The target was a DUF6134 family protein from Rhodospirillales.

Target sequence: MAFMLAVLFAGYFTQPAQADDPWRGIFIYTISRDGTPIGQQRMEFVNDGAKLRVISHTELAVTLLGLTLYGFNQQVEEVRTGDRIMSLTSEADDDGKDRKVNLTLEGEVLKGDYNGNDRAIDPKLPTSLFWQKPQTGATYVLDTLRGRVREVTVKDLGAETVTLPVGRIEARHYQMTGDWTRDLWYDAAGVLVAGQLDKDGATIRQELQQRP

Starting binder sequence: MRFAAYYISLKEFDGIRSAFIKALREERYSEVLELIEKYKLTEEAVSILVNEYLEELEEAKESDIWQGYSRR

Folding the sequences together gives this model.
């Protein structure tokens, strides 16, 4: 009795990862520049029990008097089995420049190219979709736009309340520096609820507007 | 794909990539040669890393509103 109960409880506590997984359905983020909306990002998570597919579409434009000064759109498909990327595809129009990433797991290495330039990448890296909470300290991120490994340092700045279209949310604030400069906020479930960067005197703000 | 003649974990290779590109960025070419010899990096690995550095130089000339790249 007691030995079987201990085994059952241990198994029970070690297996409920699926019950806590927020990665299902559609998340929509608004993106603004100095408070003015410039676009949005839609991330869809499809989990069939064996693979997680993350499908992201980002579209934004900075306009002045009807003239587009900067345009960007990108579609990404990130497919994982466990902690490894099985494939990553990205197609982007980056202010008029075509950027294509095609990576496929071959053995233990994520291989392929960015615009015909060869890549060989660790399949366990988190991607620049930032749907995964970053590891603190020195770490690496796979840049989906260019298929490049970026080196960053991540500081945990602690809990704070974030006011979003979805309400006031307690979130954990991370600051990323190094090859990237970006602030990221994750709720208790690990969902990205906000992002921010300050560039060239402007603040670009990403905020969760809609969740499944 | 082979990155080196002998065993290098993927986590270790990320560190090698970072050090290699940093050495190129800082024009420390003897350090680049030391990395190649120390880890016995294959010609394929070296070619990939050099080309990634050359891409970094081109990306530094381009506008970036959304990505948040530093050093551009």
């Amino acid at each position: 009795m007691a030995f079987m109960l201990a085994v059952l409880f241990a198994g029970y506590f070690t297996q409920p990862a699926q019950a806590d997984d927020p990665w299902r359905g559609i998340f929509i983020y608004t993106i603004s520049r100095d408070g003015t909306p410039i676009g949005q990002q839609r991330m869809e998570f499809v989990n069939d029990g064996a693979k997680l597919r993350v499908i992201s579409h980002t579209e934004l434009a900075v306009t002045l008097l009807g003239l587009t000064l900067y345009g960007f759109n990108q579609q990404v498909e990130e497919v994982r089995t466990g902690d490894r990327i099985m494939s990553l595809t990205s197609e982007a129009d980056d202010d008029g420049k075509d950027r294509k990433v095609n990576l496929t797991l071959e053995g233990e290495v994520l291989k392929g190219d960015y615009n015909g330039n060869d890549r060989a990448i660790d399949p366990k890296l988190p991607t620049s979709l930032f749907w995964q909470k970053p590891q603190t300290g020195a770490t690496y991120v796979l840049d989906t736009l260019r298929g490049r490994v970026r080196e960053v340092t991540v500081k945990d700045l602690g809990a704070e309340t974030v006011t979003l279209p979805v309400g006031r949310i307690e979130a954990r604030h991370y600051q990323m520096t190094g090859d990237w400069t970006r602030d990221l906020w994750y709720d208790a479930a690990g969902v990205l609820v906000a992002g921010q960067l300050d560039k060239d005197g402007a603040t670009i703000r990403q905020e969760l507007q809609q969740r499944p | 794909m082979r990155f080196a003649a002998y065993y290098i974990s993927l986590k270790e290779f990320d560190g090698i990539r970072s050090a290699f590109i940093k050495a190129l960025r800082e024009e420390r070419y003897s350090e680049v040669l030391e990395l190649i010899e120390k880890y016995k990096l294959t010609e394929e690995a070296v070619s990939i890393l050099v080309n990634e550095y050359l891409e970094e130089l081109e990306e530094a000339k381009e506008s970036d509103i959304w990505q948040g790249y530093s050093r551009r």

All structures and binding effects here were computed rather than measured, so experiments might tell a different story.

## Position 17

We began with phenylalanine in place of the binder's Arg17, a first-helix residue that hydrogen-bonded to the backbone of target Ala120 and rested against Val149. Predicted binding was much weaker, and we kept the starting design as our baseline. The mutant could not be placed reliably on the target. Phenylalanine cannot donate that hydrogen bond, which may explain the loss.

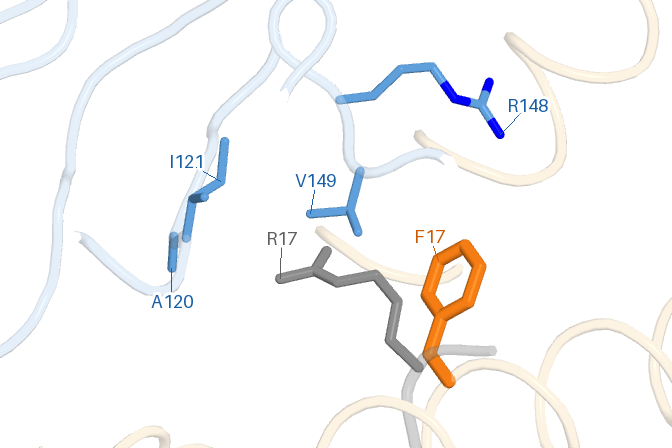
Phenylalanine (orange) in place of Arg17 (gray), with target Ala120, Ile121, Arg148 and Val149 in blue. Here and below, any dashes link polar atoms that lie close in one sampled model; the text goes by what most predictions agree on, which may be fewer bonds.

## Position 55

Next came alanine in place of Glu55, in the binder's third helix. The glutamate hydrogen-bonded to target Asn117 and formed a salt bridge with Arg119. The calculation disfavored this mutant. Its position on the target was uncertain, plausibly because a methyl group can replace neither polar interaction.

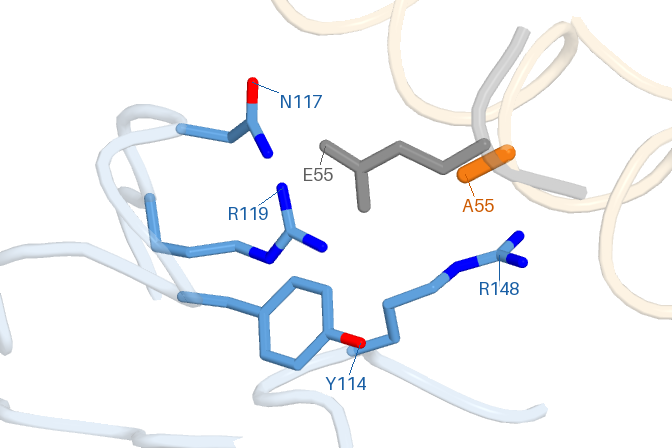
Alanine in place of Glu55, with target Tyr114, Asn117, Arg119 and Arg148.

## Positions 11 and 15

This mutant put glutamates in place of Lys11 and Gly15, first-helix residues that only grazed target Asp122 and Tyr140, respectively. Predicted binding was stronger, and both changes entered the baseline. Glu11 made no lasting contact and Glu15 just brushed Tyr140, so the contacts did not explain the gain, and neither change could be credited alone.

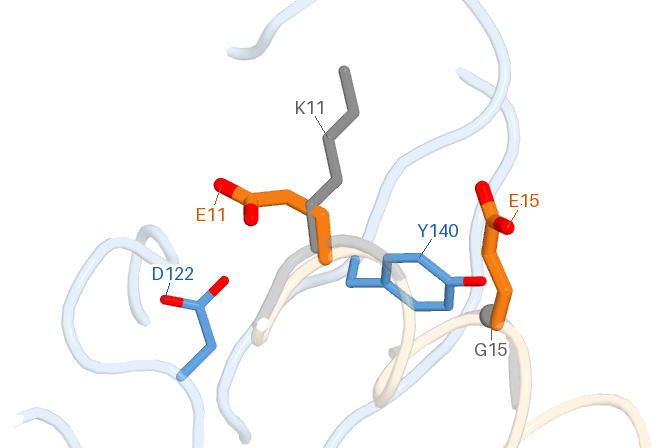
Glutamates in place of Lys11 and Gly15, with target Asp122 and Tyr140.

## Position 14

On the same helix we tried threonine in place of Asp14, which lay against target Tyr140 and close to the negatively charged Asp122. The change was predicted to be helpful, and we carried it forward. Threonine kept the Tyr140 contact, while binder Glu15 now hydrogen-bonded to that tyrosine and Leu10 reached target Glu108. Relief of repulsion between the aspartates was a likely reason.

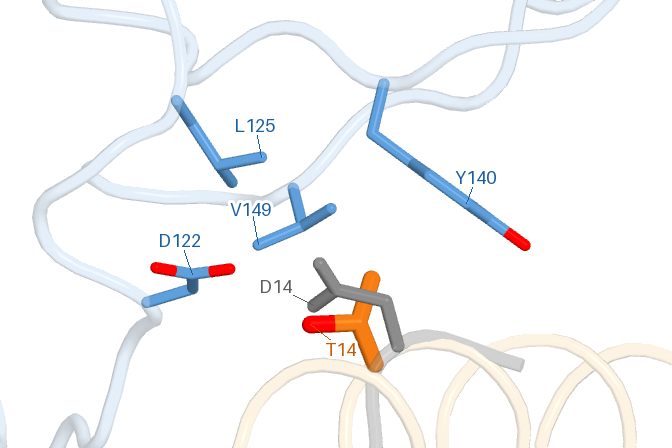
Threonine in place of Asp14, with target Asp122, Leu125, Tyr140 and Val149.

## Positions 14 and 63

We then combined asparagine in place of Thr14, which touched target Tyr140, with aspartate in place of Ser63, a loop residue skimming target Tyr70 and Asp95. Predicted binding weakened. Asn14 gained a hydrogen bond to target Asp122, but binder Glu15 lost its bond to Tyr140, and Asp63 sat near target Asp200. That new pairing of like charges may have hurt, although either change could have been responsible.

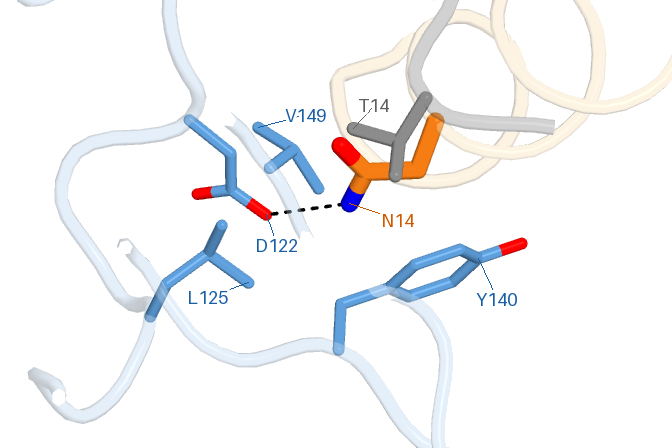
Asparagine in place of Thr14, with target Asp122, Leu125, Tyr140 and Val149.

## Position 66

In the binder's C-terminal loop, we tested methionine in place of Trp66. The tryptophan nestled against target Ile31, Leu60, Phe72, Ile204 and Gln206, and its backbone hydrogen-bonded to Arg182. This mutant was disfavored by the calculation. Methionine made only glancing contact with target Leu197, and binder Asp64 lost its salt bridge to Lys199. A slender, flexible side chain probably could not cover this largely hydrophobic patch as the broad ring had.

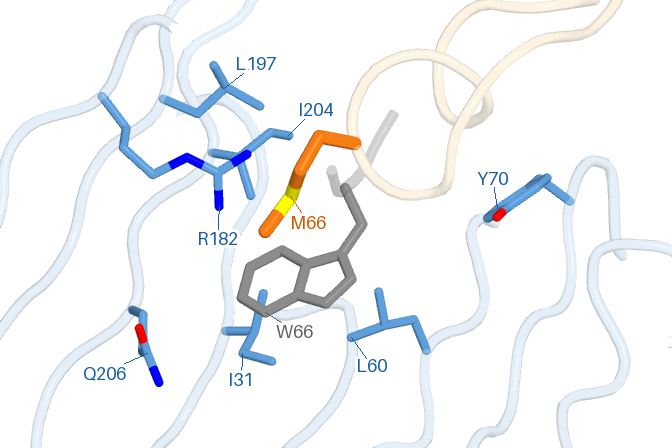
Methionine in place of Trp66, with target Ile31, Leu60, Tyr70, Arg182, Leu197, Ile204 and Gln206.

## Position 13

Back in the first helix, we put tyrosine in place of Phe13, which scarcely touched target Ala120. The prediction was for much weaker binding. Tyrosine met Ala120 just as lightly, while binder Phe3 lost target Val109 and binder Lys22 lost a salt bridge to Glu151. The added hydroxyl may have disturbed the binder's own packing, but the local contacts did not account for so large an effect.

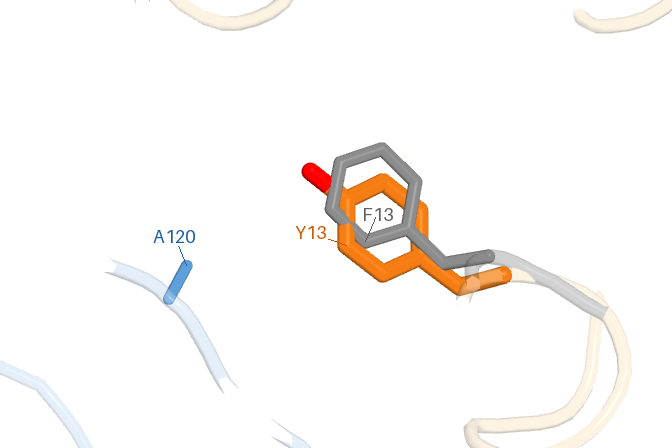
Tyrosine in place of Phe13, with target Ala120.

## Position 10

The next change was proline in place of Leu10, a first-helix residue lying against target Glu108, Val109, Asp122 and Pro123. The calculation favored it, and this mutant became the baseline. Proline kept only the Glu108 and Asp122 contacts, but binder Tyr7 now also leaned on Glu108. Proline is often tolerated near the start of a helix, and its rigidity may have helped position the preceding loop.

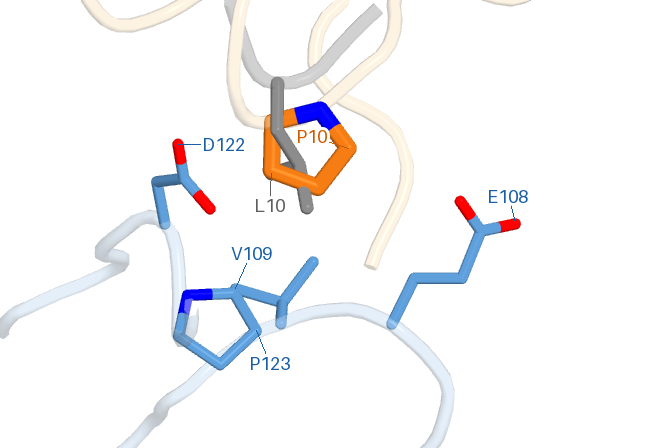
Proline in place of Leu10, with target Glu108, Val109, Asp122 and Pro123.

## Position 64

Here we reversed a charge, with lysine in place of Asp64, a loop residue that formed a salt bridge with target Lys199. The change was predicted to be harmful. Lys64 hardly reached Lys199, and binder Gln67 lost contacts with target Leu145 and Arg182. Turning an attraction into a repulsion probably unsettled this stretch of loop.

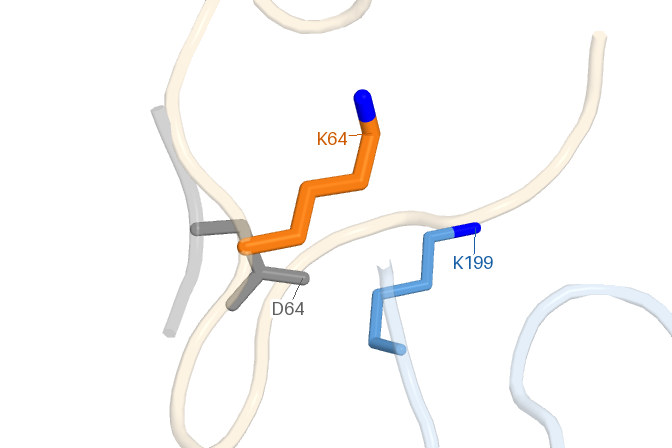
Lysine in place of Asp64, with target Lys199.

## Positions 13 and 67

This mutant paired tyrosine in place of Phe13, beside target Ala120, with serine in place of Gln67. That loop glutamine rested on target Leu145, and its backbone hydrogen-bonded to Trp180 and Arg182. Predicted binding was far weaker. Serine preserved the backbone bonds but lost Leu145, while Tyr13 again only grazed Ala120. Since Tyr13 alone had already been strongly disfavored, we learned little about serine's own effect.

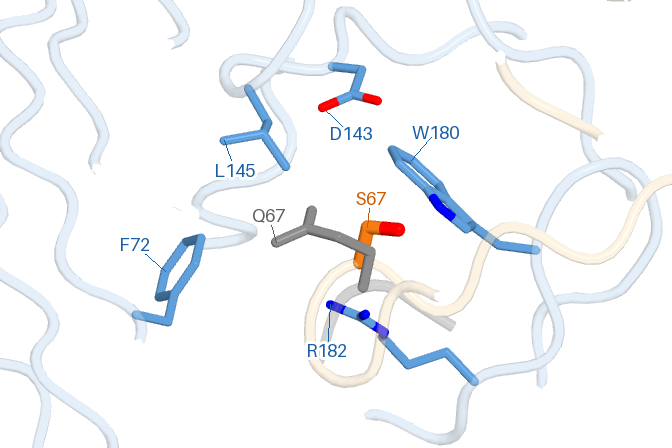
Serine in place of Gln67, with target Phe72, Asp143, Leu145, Trp180 and Arg182.

## Position 52

Within the third helix, we tried proline in place of Glu52, which lightly touched target Asp118, Arg119 and Arg148. The calculation strongly disfavored this mutant. Pro52 gained packing and a backbone hydrogen bond with Arg148, but binder Met1, Phe3 and Glu55 all lost contacts. Proline lacks the amide hydrogen needed in mid-helix, so it may have distorted a helix that carried important acidic residues.

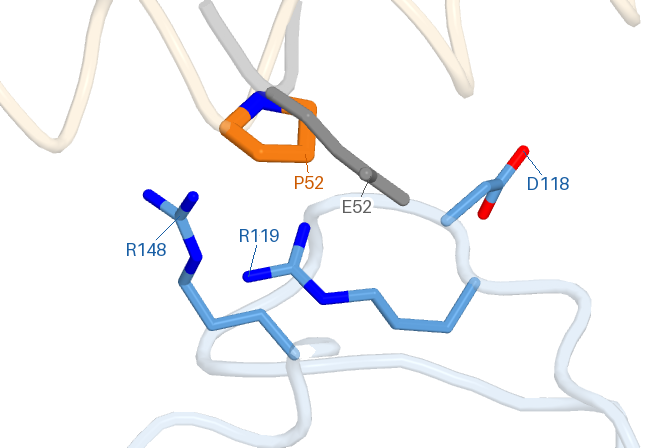
Proline in place of Glu52, with target Asp118, Arg119 and Arg148.

## Position 15

We revisited an earlier change with glycine in place of Glu15, which by now lay against target Tyr140 and hydrogen-bonded to it. Predicted binding was about the same, and the baseline kept its glutamate. Glycine only brushed Tyr140, while binder Pro10 gained contact with target Pro123 and binder Arg72 paired with Asp179. Either the hydrogen bond contributed little or those gains offset its loss.

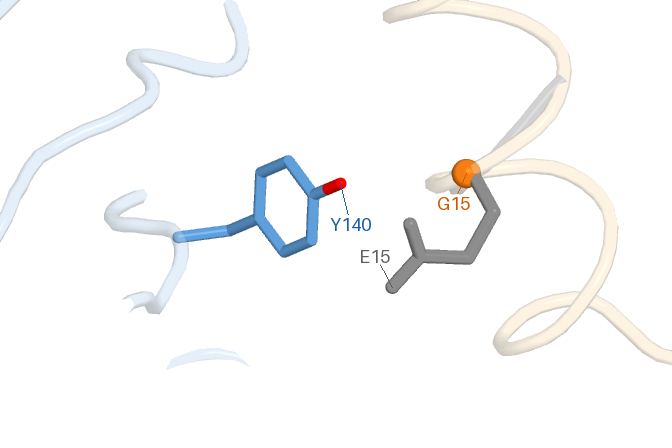
Glycine in place of Glu15, with target Tyr140.

## Position 44

Next we shortened a side chain, with aspartate in place of Glu44, a third-helix residue that formed a salt bridge with target Lys111. The change was predicted to be harmless but no improvement, so we did not keep it. Aspartate had no steady partner on the target, which suggested that this salt bridge was dispensable.

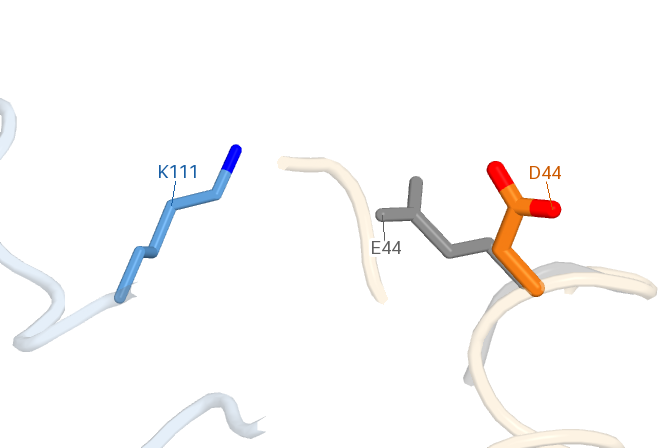
Aspartate in place of Glu44, with target Lys111.

## Positions 56 and 62

This mutant had asparagine in place of Glu56 and alanine in place of Glu62. From the third helix, Glu56 paired with target Arg148; from the following loop, Glu62 paired with Arg99 and Arg146 and touched Lys97. Weaker binding was predicted. Asn56 still hydrogen-bonded to Arg148, but Ala62 barely met its former arginine partners. Binder Glu58 took those over, while Glu59 lost its bridge to Arg146. Removing negative charge from this basic surface probably hurt, though we could not separate the two changes.

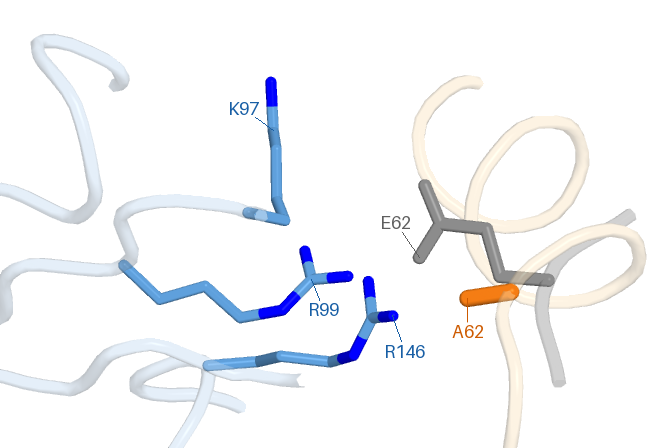
Alanine in place of Glu62, with target Lys97, Arg99 and Arg146.

## Position 69

In the C-terminal loop, we put asparagine in place of Tyr69. The tyrosine hydrogen-bonded to target Asp143, packed against it and against Arg146, Arg150 and Trp180, and bonded through its backbone to Lys199. The change was predicted to be harmful. Asparagine retained only a faint contact with Lys199, and binder Asp64 lost its salt bridge there. A small amide apparently could not match the reach and flat surface of the ring.

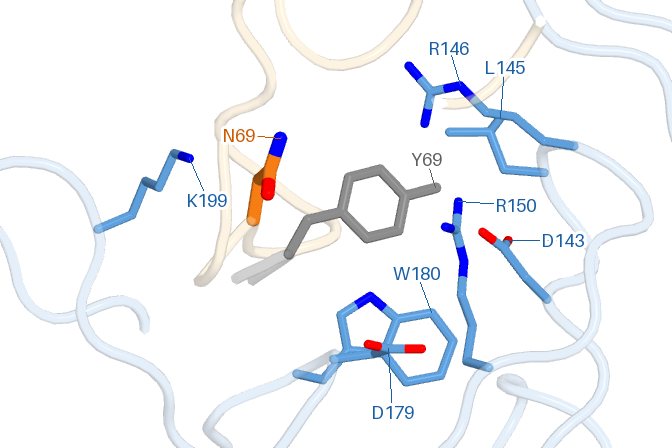
Asparagine in place of Tyr69, with target Asp143, Leu145, Arg146, Arg150, Asp179, Trp180 and Lys199.

## What the predictions favored

The best design carried proline in place of Leu10, glutamates in place of Lys11 and Gly15, and threonine in place of Asp14. Its predicted binding was much stronger than the starting design's, and its interface was modelled with confidence.

Final binder sequence: MRFAAYYISPEEFTEIRSAFIKALREERYSEVLELIEKYKLTEEAVSILVNEYLEELEEAKESDIWQGYSRR

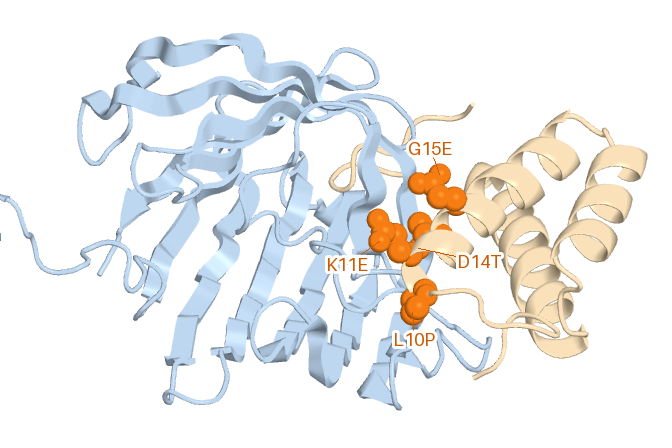
The final complex, with the target in pale blue, the binder in pale orange and the changed side chains as orange spheres.

The predictions favored large aromatic residues in the binder's C-terminal loop: Trp66 on the target's hydrophobic patch, and Tyr69 reaching Asp143. Nearby, binder residues 66 to 68 and 70 made backbone hydrogen bonds with the target's 179 to 182 stretch.

Acidic side chains suited the target's basic surface, notably binder Glu55 opposite Arg119 and Asp64 opposite Lys199. Glu56 and Glu62 were supported only as a pair, and Glu59 bridged to Arg146 and Arg150 but went untested. In the first helix, the calculation favored Arg17 bonding to the backbone of target Ala120, neutral threonine at 14 and proline at 10. Binder positions 15 and 44 were more forgiving.

The features to avoid were like charges facing target Asp122 or Lys199, smaller replacements for the loop aromatics, tyrosine at binder position 13, and proline in the middle of the third helix.